Redesigning a minibinder for a Microbulbifer cysteine methyltransferase

The target is a cysteine methyltransferase from Microbulbifer: MRKIKSEANDATSRICLALAQVPSGRVVTYGRLAELAGLPRAARLVGQTLRKLPKDTSLPWHRVLNAQGKISLPQPGAQRQIKRLEAEGITLMNGKVDLGIYLWPQEKEL

The starting binder is: SKAEYKLIQFIVNAVAGKIAKAIEQGDERKGRKILKYYKKVLKKRLSKKEFKLFLKLTKKELKEFLREYRRELRRRSQ

This is the structural model for those sequences.
């Protein structure tokens, strides 16, 4: 009982579950992912958690962008993220993803 | 891999925790609905290998939870 409750309330577990649900070809912001994880206003913690994920993870860390639809990672990580997004059919214009098109979930999908 | 297992375990912990909370509140039907929902969603998102691991580990965690929960209920009634 204590083990399940402690691990279930762990921010990493909540963020990983939320991240696992983001569909291919769509994106979220750090703030949106925090909300989906039940951790409102914890966008910084989401960022810290994502940086700690193994580089070979199957979790779609590349689908997470800042509030402007831009990549926050420095090179060479930024280029790897761009490549993964483009492979999913997501277009970047001047280093920016159009959140009006790609942000998940949209209001009508809720 | 060890990294894949650990990441799936994080997901399992979050899902099993939601189910356990519902059961502790006396709502086993809600617990079953939560499991059904996440099976449906994660089948679409995880690879076949990852999804099989998710199912295996979630079943294990829930079995252990139920054993401990029933033991706790018996202890309280004494």
């Amino acid at each position: 009982m204590r083990k399940i409750k402690s691990e279930a309330n762990d921010a990493t577990s909540r963020i990983c579950l939320a991240l696992a649900q983001v569909p291919s070809g769509r994106v979220v912001t750090y703030g949106r992912l925090a909300e989906l994880a039940g951790l409102p206003r914890a966008a910084r913690l989401v960022g810290q958690t994502l940086r700690k994920l193994p580089k070979d993870t199957s979790l779609p860390w590349h689908r997470v962008l800042n509030a402007q639809g831009k990549i926050s990672l420095p090179q060479p990580g930024a280029q790897r993220q761009i490549k993964r997004l483009e492979a999913e059919g997501i277009t970047l214009m001047n280093g920016k993803v159009d959140l009006g098109i790609y942000l998940w979930p949209q209001e009508k999908e809720l | 891999s060890k990294a894949e297992y650990k990441l799936i375990q994080f997901i399992v912990n979050a899902v099993a925790g939601k189910i356990a909370k519902a059961i502790e509140q006396g709502d086993e039907r809600k617990g079953r609905k939560i499991l059904k929902y996440y099976k449906k969603v994660l089948k679409k998102r995880l690879s076949k290998k990852e999804f099989k691991l998710f199912l295996k580990l979630t079943k294990k965690e829930l079995k252990e939870f139920l054993r401990e929960y029933r033991r706790e209920l018996r202890r309280r009634s004494q």

Every structure and binding outcome here is a computational prediction, not a measurement.

1. Q: Is the binder's affinity preserved with A to F at position 3, F to Y at 10 and A to F at 20, all in helix 1? A3 touches target P54, F10 rests on target T12, S13 and C16, and A20 grazes target I4. A: Yes, predicted affinity is about unchanged, so the starting design remains the baseline. All three keep the same partners, suggesting the extra bulk finds little more to grip.

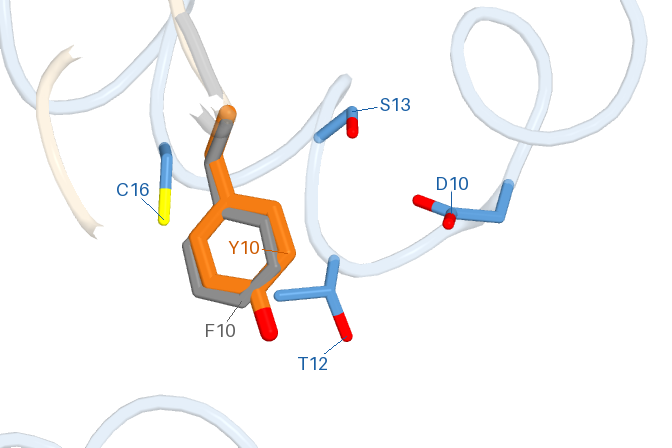
F to Y at binder position 10 beside target D10, T12, S13 and C16, with the old side chain gray, the new orange and the target blue. Dashes in these pictures mark polar contacts in a single prediction; only those that persist from model to model count as bonds in the text.

2. Q: Does a variant with L to Y at position 7, L to W at 42 and R to V at 45 outperform the baseline? L7, in helix 1, meets target loop residues P54, T57 and L59. In helix 2, L42 brushes target L17 and A20, while R45 lies against target A20, Q21 and P23 and hydrogen-bonds to Q21's backbone. A: No, it is predicted to underperform badly. No reliable bound arrangement emerges, and the three effects cannot be separated.

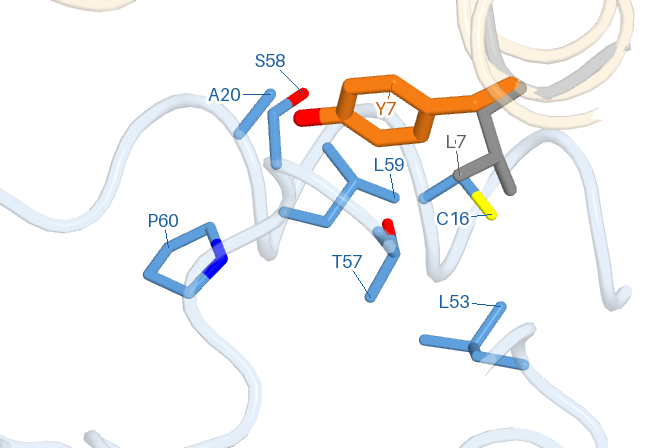
L to Y at position 7, overlaid on the baseline pose, with target C16, A20, T57 and L59.

3. Q: Is binding lower or higher after L to Q at position 7, Y to W at 38 and R to L at 45? L7 touches the target's P54 loop, Y38 in helix 2 leans on target L17, and R45 holds target Q21. A: Much lower, by prediction. The binder cannot be placed with confidence, leaving no contacts to explain why.

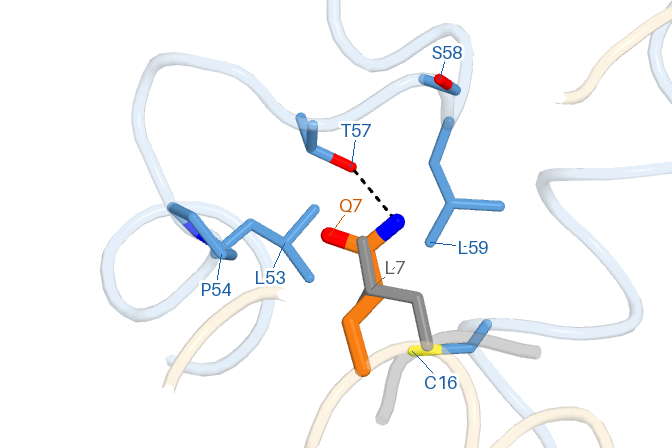
L to Q at position 7, with target P54, T57 and L59.

4. Q: Are F to L at position 10, Y to H at 37 and F to L at 65 tolerated without loss of affinity? F10 covers target T12, S13 and C16, Y37 skims target Q21, and F65 in helix 3 meets target M1 and I4. A: Yes, predicted affinity even improves, and all three enter the baseline. L10 keeps its partners and adds a backbone hydrogen bond to target S13. H37 has no lasting contact, L65 retains only target M1, and binder L42 settles against target L17. Leucine at 10 may seat better against the target helix, though its effect is not isolated.

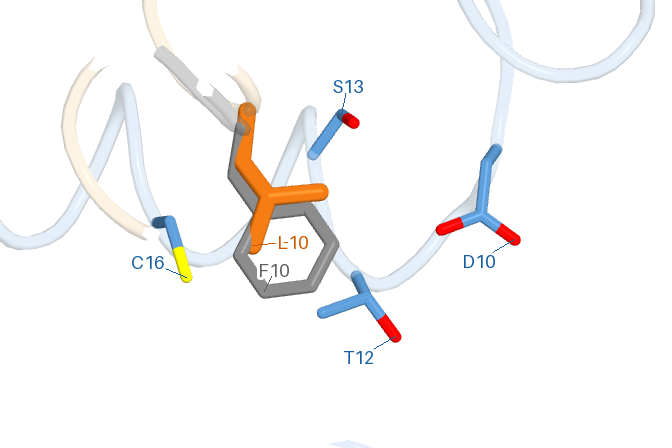
F to L at position 10, with target T12, S13 and C16.

5. Q: Does a variant with L to D at position 7, K to L at 18 and E to K at 64 outperform the baseline? L7 now touches target T57 and L59, K18 grazes target L17, and E64 has no steady partner. A: Yes, it is predicted to bind better, and all three carry forward. D7 keeps leucine's contacts and hydrogen-bonds to target T57 and S58, including S58's backbone. L18 and K64 make no stable contact. Binder A3 gains target D56, while L65 and E68 let go of target M1. Aspartate probably helps because its carboxylate suits the loop's hydroxyls and backbone amide.

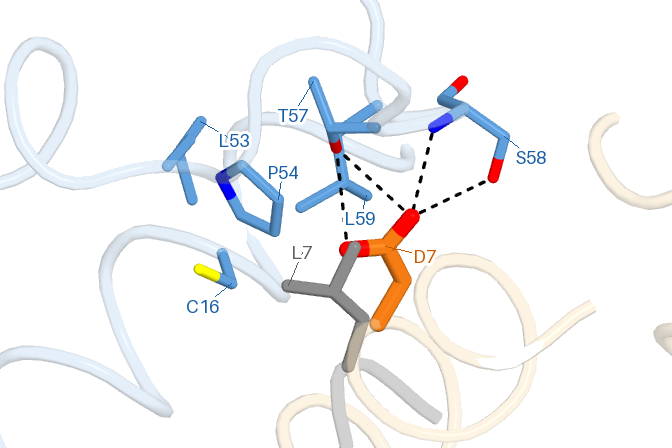
L to D at position 7, with target T57, S58 and L59.

6. Q: Is binding lower or higher after D to Y at position 7, A to L at 14 and R to F at 45? D7 bonds to target T57 and S58, A14 in helix 1 sits against target S13 and L17, and R45 holds target Q21 and P23. A: Far lower in the prediction, with no dependable pose. Lost hydrogen bonds and added bulk could both contribute.

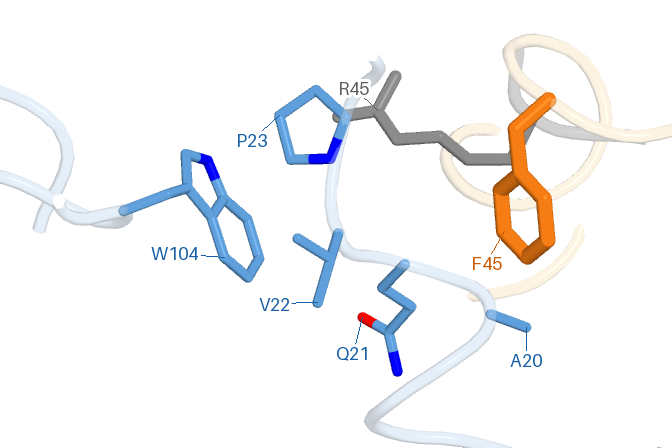
R to F at position 45, overlaid on the baseline pose, with target Q21, P23 and W104.

7. Q: Is A to M at position 14 tolerated, where alanine nestles against target S13 and L17? A: No, predicted affinity falls sharply. The binder adopts a different pose, with M14 on target R32, L36, P105 and L110. The original site probably lacks room for a long side chain.

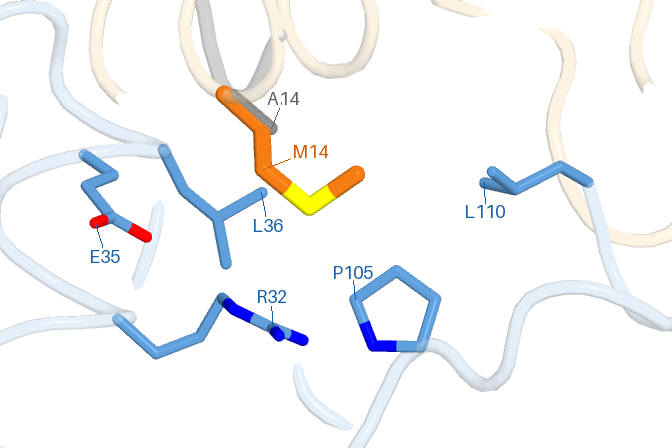
A to M at position 14, the baseline overlaid on the variant's pose, with target R32, L36, P105 and L110.

8. Q: Does a variant with D to L at position 7, L to F at 10 and V to I at 41 outperform the baseline? D7 bonds to target T57 and S58, L10 meets target T12, S13 and C16, and V41 in helix 2 touches target Q21. A: No, its computed binding is far weaker, and its placement is uncertain. Undoing two earlier substitutions may be the cause, though isoleucine could share the blame.

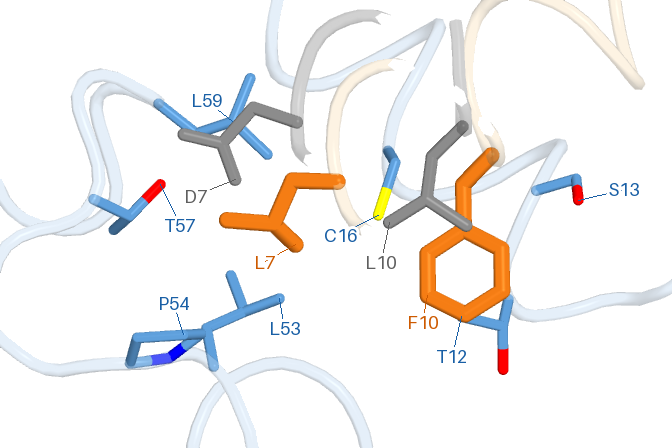
D to L at position 7 and L to F at 10, with target S13, C16, T57 and L59.

9. Q: Is binding lower or higher after R to L at position 45 alone? Arginine lies along target Q21 and P23 and bonds to Q21's backbone. A: Much lower, as modelled. The binder shifts, L45 lands on target A20 and P60, and D7 loses its bond to the backbone of target S58. Binder E4 also nears the like-charged target D56. Leucine's side chain cannot donate a hydrogen bond, so an anchor that positions the binder is probably gone.

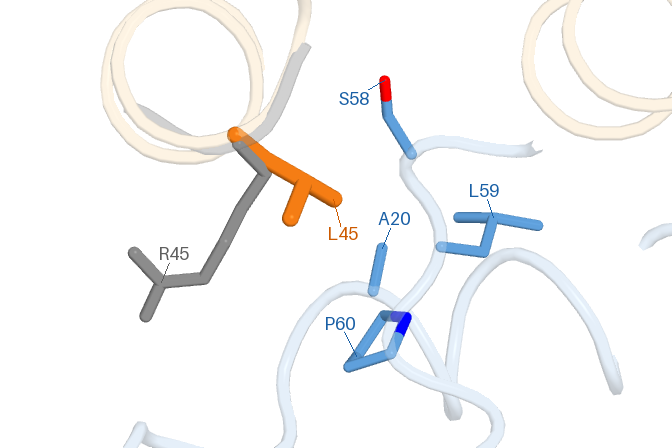
R to L at position 45, the baseline overlaid on the variant's pose, with target A20 and P60.

10. Q: Is D to L at position 7 tolerated by itself? Aspartate bonds to target T57 and S58 and touches L59. A: No, much of the predicted affinity is lost. L7 touches only target L59, while binder A3 loses target D56 and binder I11 loses target A20. Although the starting design has leucine here, this baseline appears to depend on aspartate's hydrogen bonds.

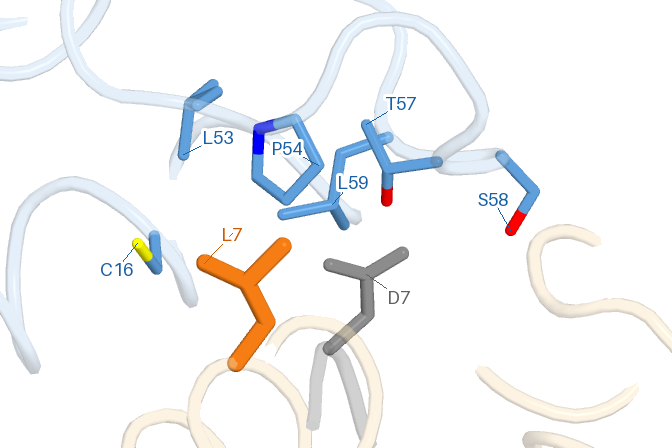
D to L at position 7, with target T57, S58 and L59.

11. Q: Does a variant with A to N at position 14, R to L at 45 and E to H at 50 beat the baseline? A14 faces target S13 and L17, R45 holds target Q21 and P23, and E50 in helix 3 hydrogen-bonds to target S58. A: No, it is predicted to fall far short, without a trustworthy pose. Leucine at 45 is damaging alone, so this says little about the other two.

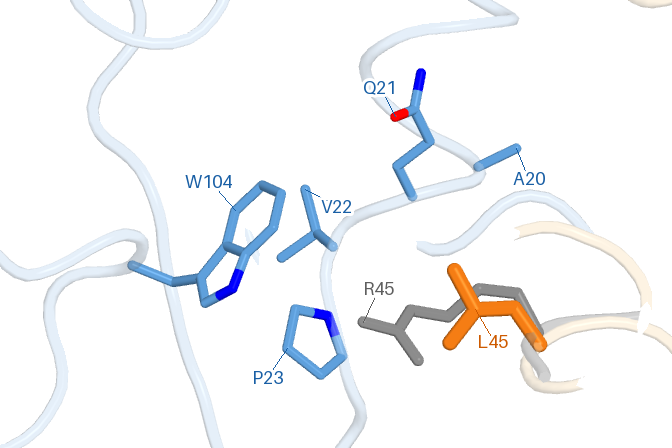
R to L at position 45, overlaid on the baseline pose, with target Q21, P23 and W104.

12. Q: Is binding lower or higher after D to P at position 7, Y to K at 38 and E to R at 68? D7 bonds to target T57 and S58, Y38 rests on target L17, and E68 brushes target R2. A: Lower, by prediction. In a shifted pose, P7 touches target P54 and L59, K38 hydrogen-bonds to target Q21, and R68 has no steady partner. Binder Y5 picks up target T12, T49 and K52, but the new contacts apparently fail to repay those lost.

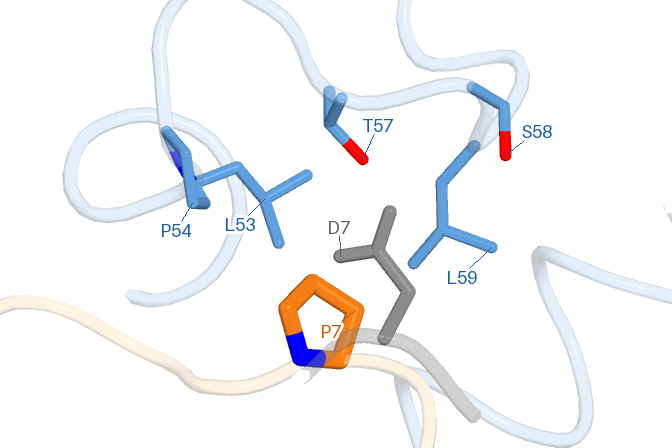
D to P at position 7, with target P54, T57, S58 and L59.

13. Q: Is R to K at position 45 tolerated, where arginine touches target P23 and bonds to the backbone of target Q21? A: No, predicted affinity drops steeply, and no convincing pose remains. Lysine keeps the positive charge, so arginine's reach and its flat, hydrogen-bonding guanidinium group probably matter more than charge alone.

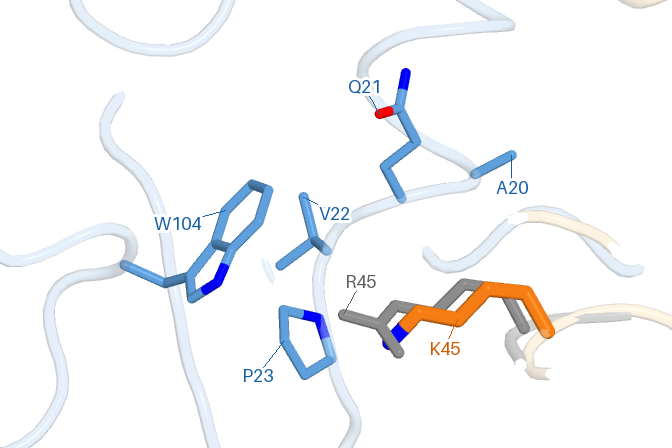
R to K at position 45, with target Q21, P23 and W104.

14. Q: Does a variant with V to Y at position 15, L to Y at 18 and Y to N at 38 outperform the baseline? V15 and Y38 both press on target L17, while L18 has no stable contact. A: No, it is expected to bind less well. Y15 only grazes target L17, and N38 only skims target L17 and Q21. Y18 reaches target R14 and L17 and bonds to the backbone of target A37, but binder K21 approaches that positive R14. Looser packing and repulsion may outweigh the gains.

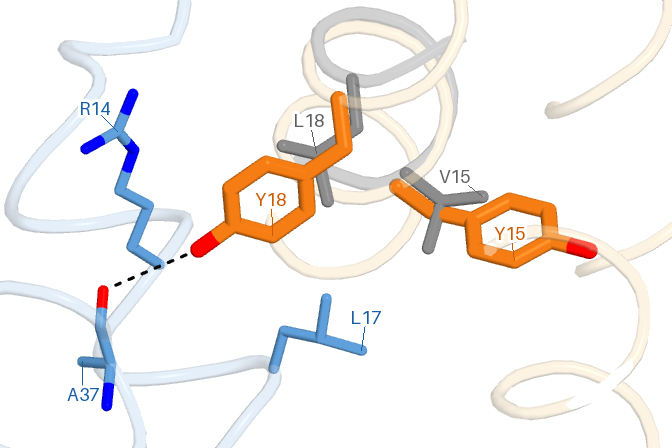
V to Y at position 15 and L to Y at 18, with target R14, L17 and A37.

15. Q: Is binding lower or higher after A to L at position 14 alone, opposite target S13 and L17? A: Far lower, as computed. The binder docks differently, with L14 on target R32, E35 and L110. This echoes methionine and suggests the original site is too tight for either.

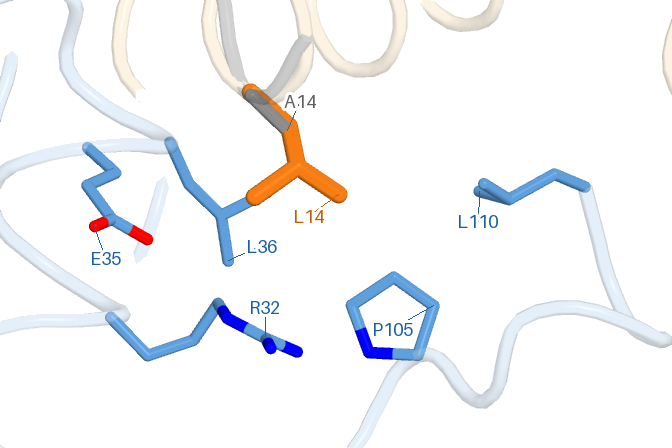
A to L at position 14, the baseline overlaid on the variant's pose, with target R32, E35 and L110.

16. Q: Is K to R at position 6 tolerated without loss of affinity? This helix 1 lysine only just reaches target P54. A: Yes, predicted affinity even improves, and the substitution is kept. R6 lies against target P54 and forms a salt bridge with target D56, although binder L10 loses target T12. Arginine's longer reach probably lets it engage both the proline ring and the carboxylate.

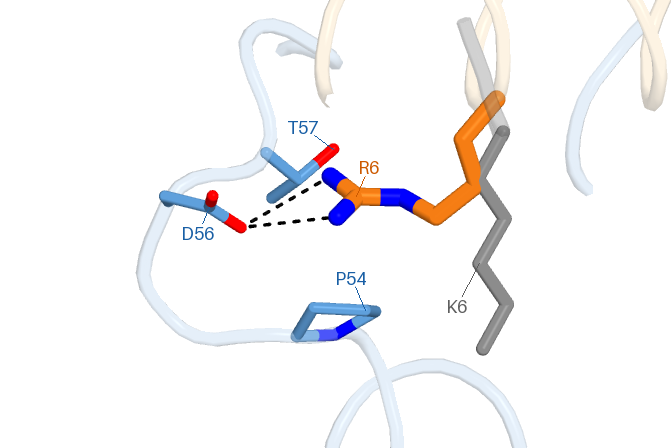
K to R at position 6, with target P54, D56 and T57.

The best design is variant 16, predicted to bind far better than the start, with a confidently modelled interface. Its new residues are R6, D7, L10, L18, H37, K64 and L65.

Its sequence is: SKAEYRDIQLIVNAVAGLIAKAIEQGDERKGRKILKHYKKVLKKRLSKKEFKLFLKLTKKELKKLLREYRRELRRRSQ

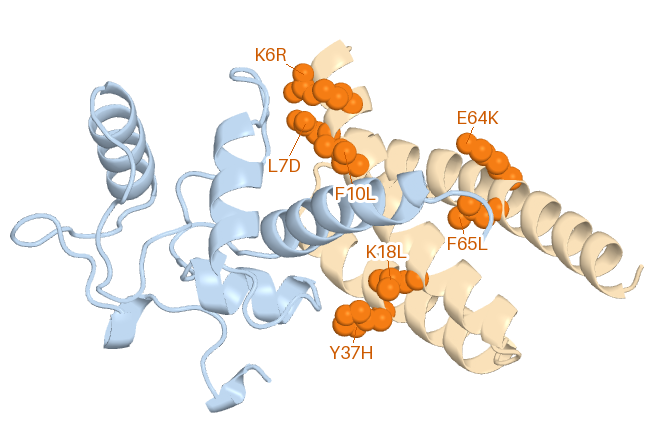
The final complex, with the target pale blue, the binder pale orange and the substituted side chains as orange spheres.

The predictions favor a snug hydrophobic center between two polar anchors. At one end, binder D7 hydrogen-bonds to target T57 and S58, while R6 pairs with target D56. At the other, binder position 45 wants arginine to reach the backbone of target Q21. Between them, binder I11, A14, V15 and Y38 surround target L17, with small alanine preferred at 14. Binder L10 on target C16, V41 on target Q21 and a salt bridge from E68 to target K3 complete the interface, though none is tested alone.

The same predictions argue against bulk at binder position 14, trading the aspartate at 7 for a hydrophobic residue, and replacing R45, even with lysine. More tentatively, they discourage giving up packing around target L17 for new contacts elsewhere.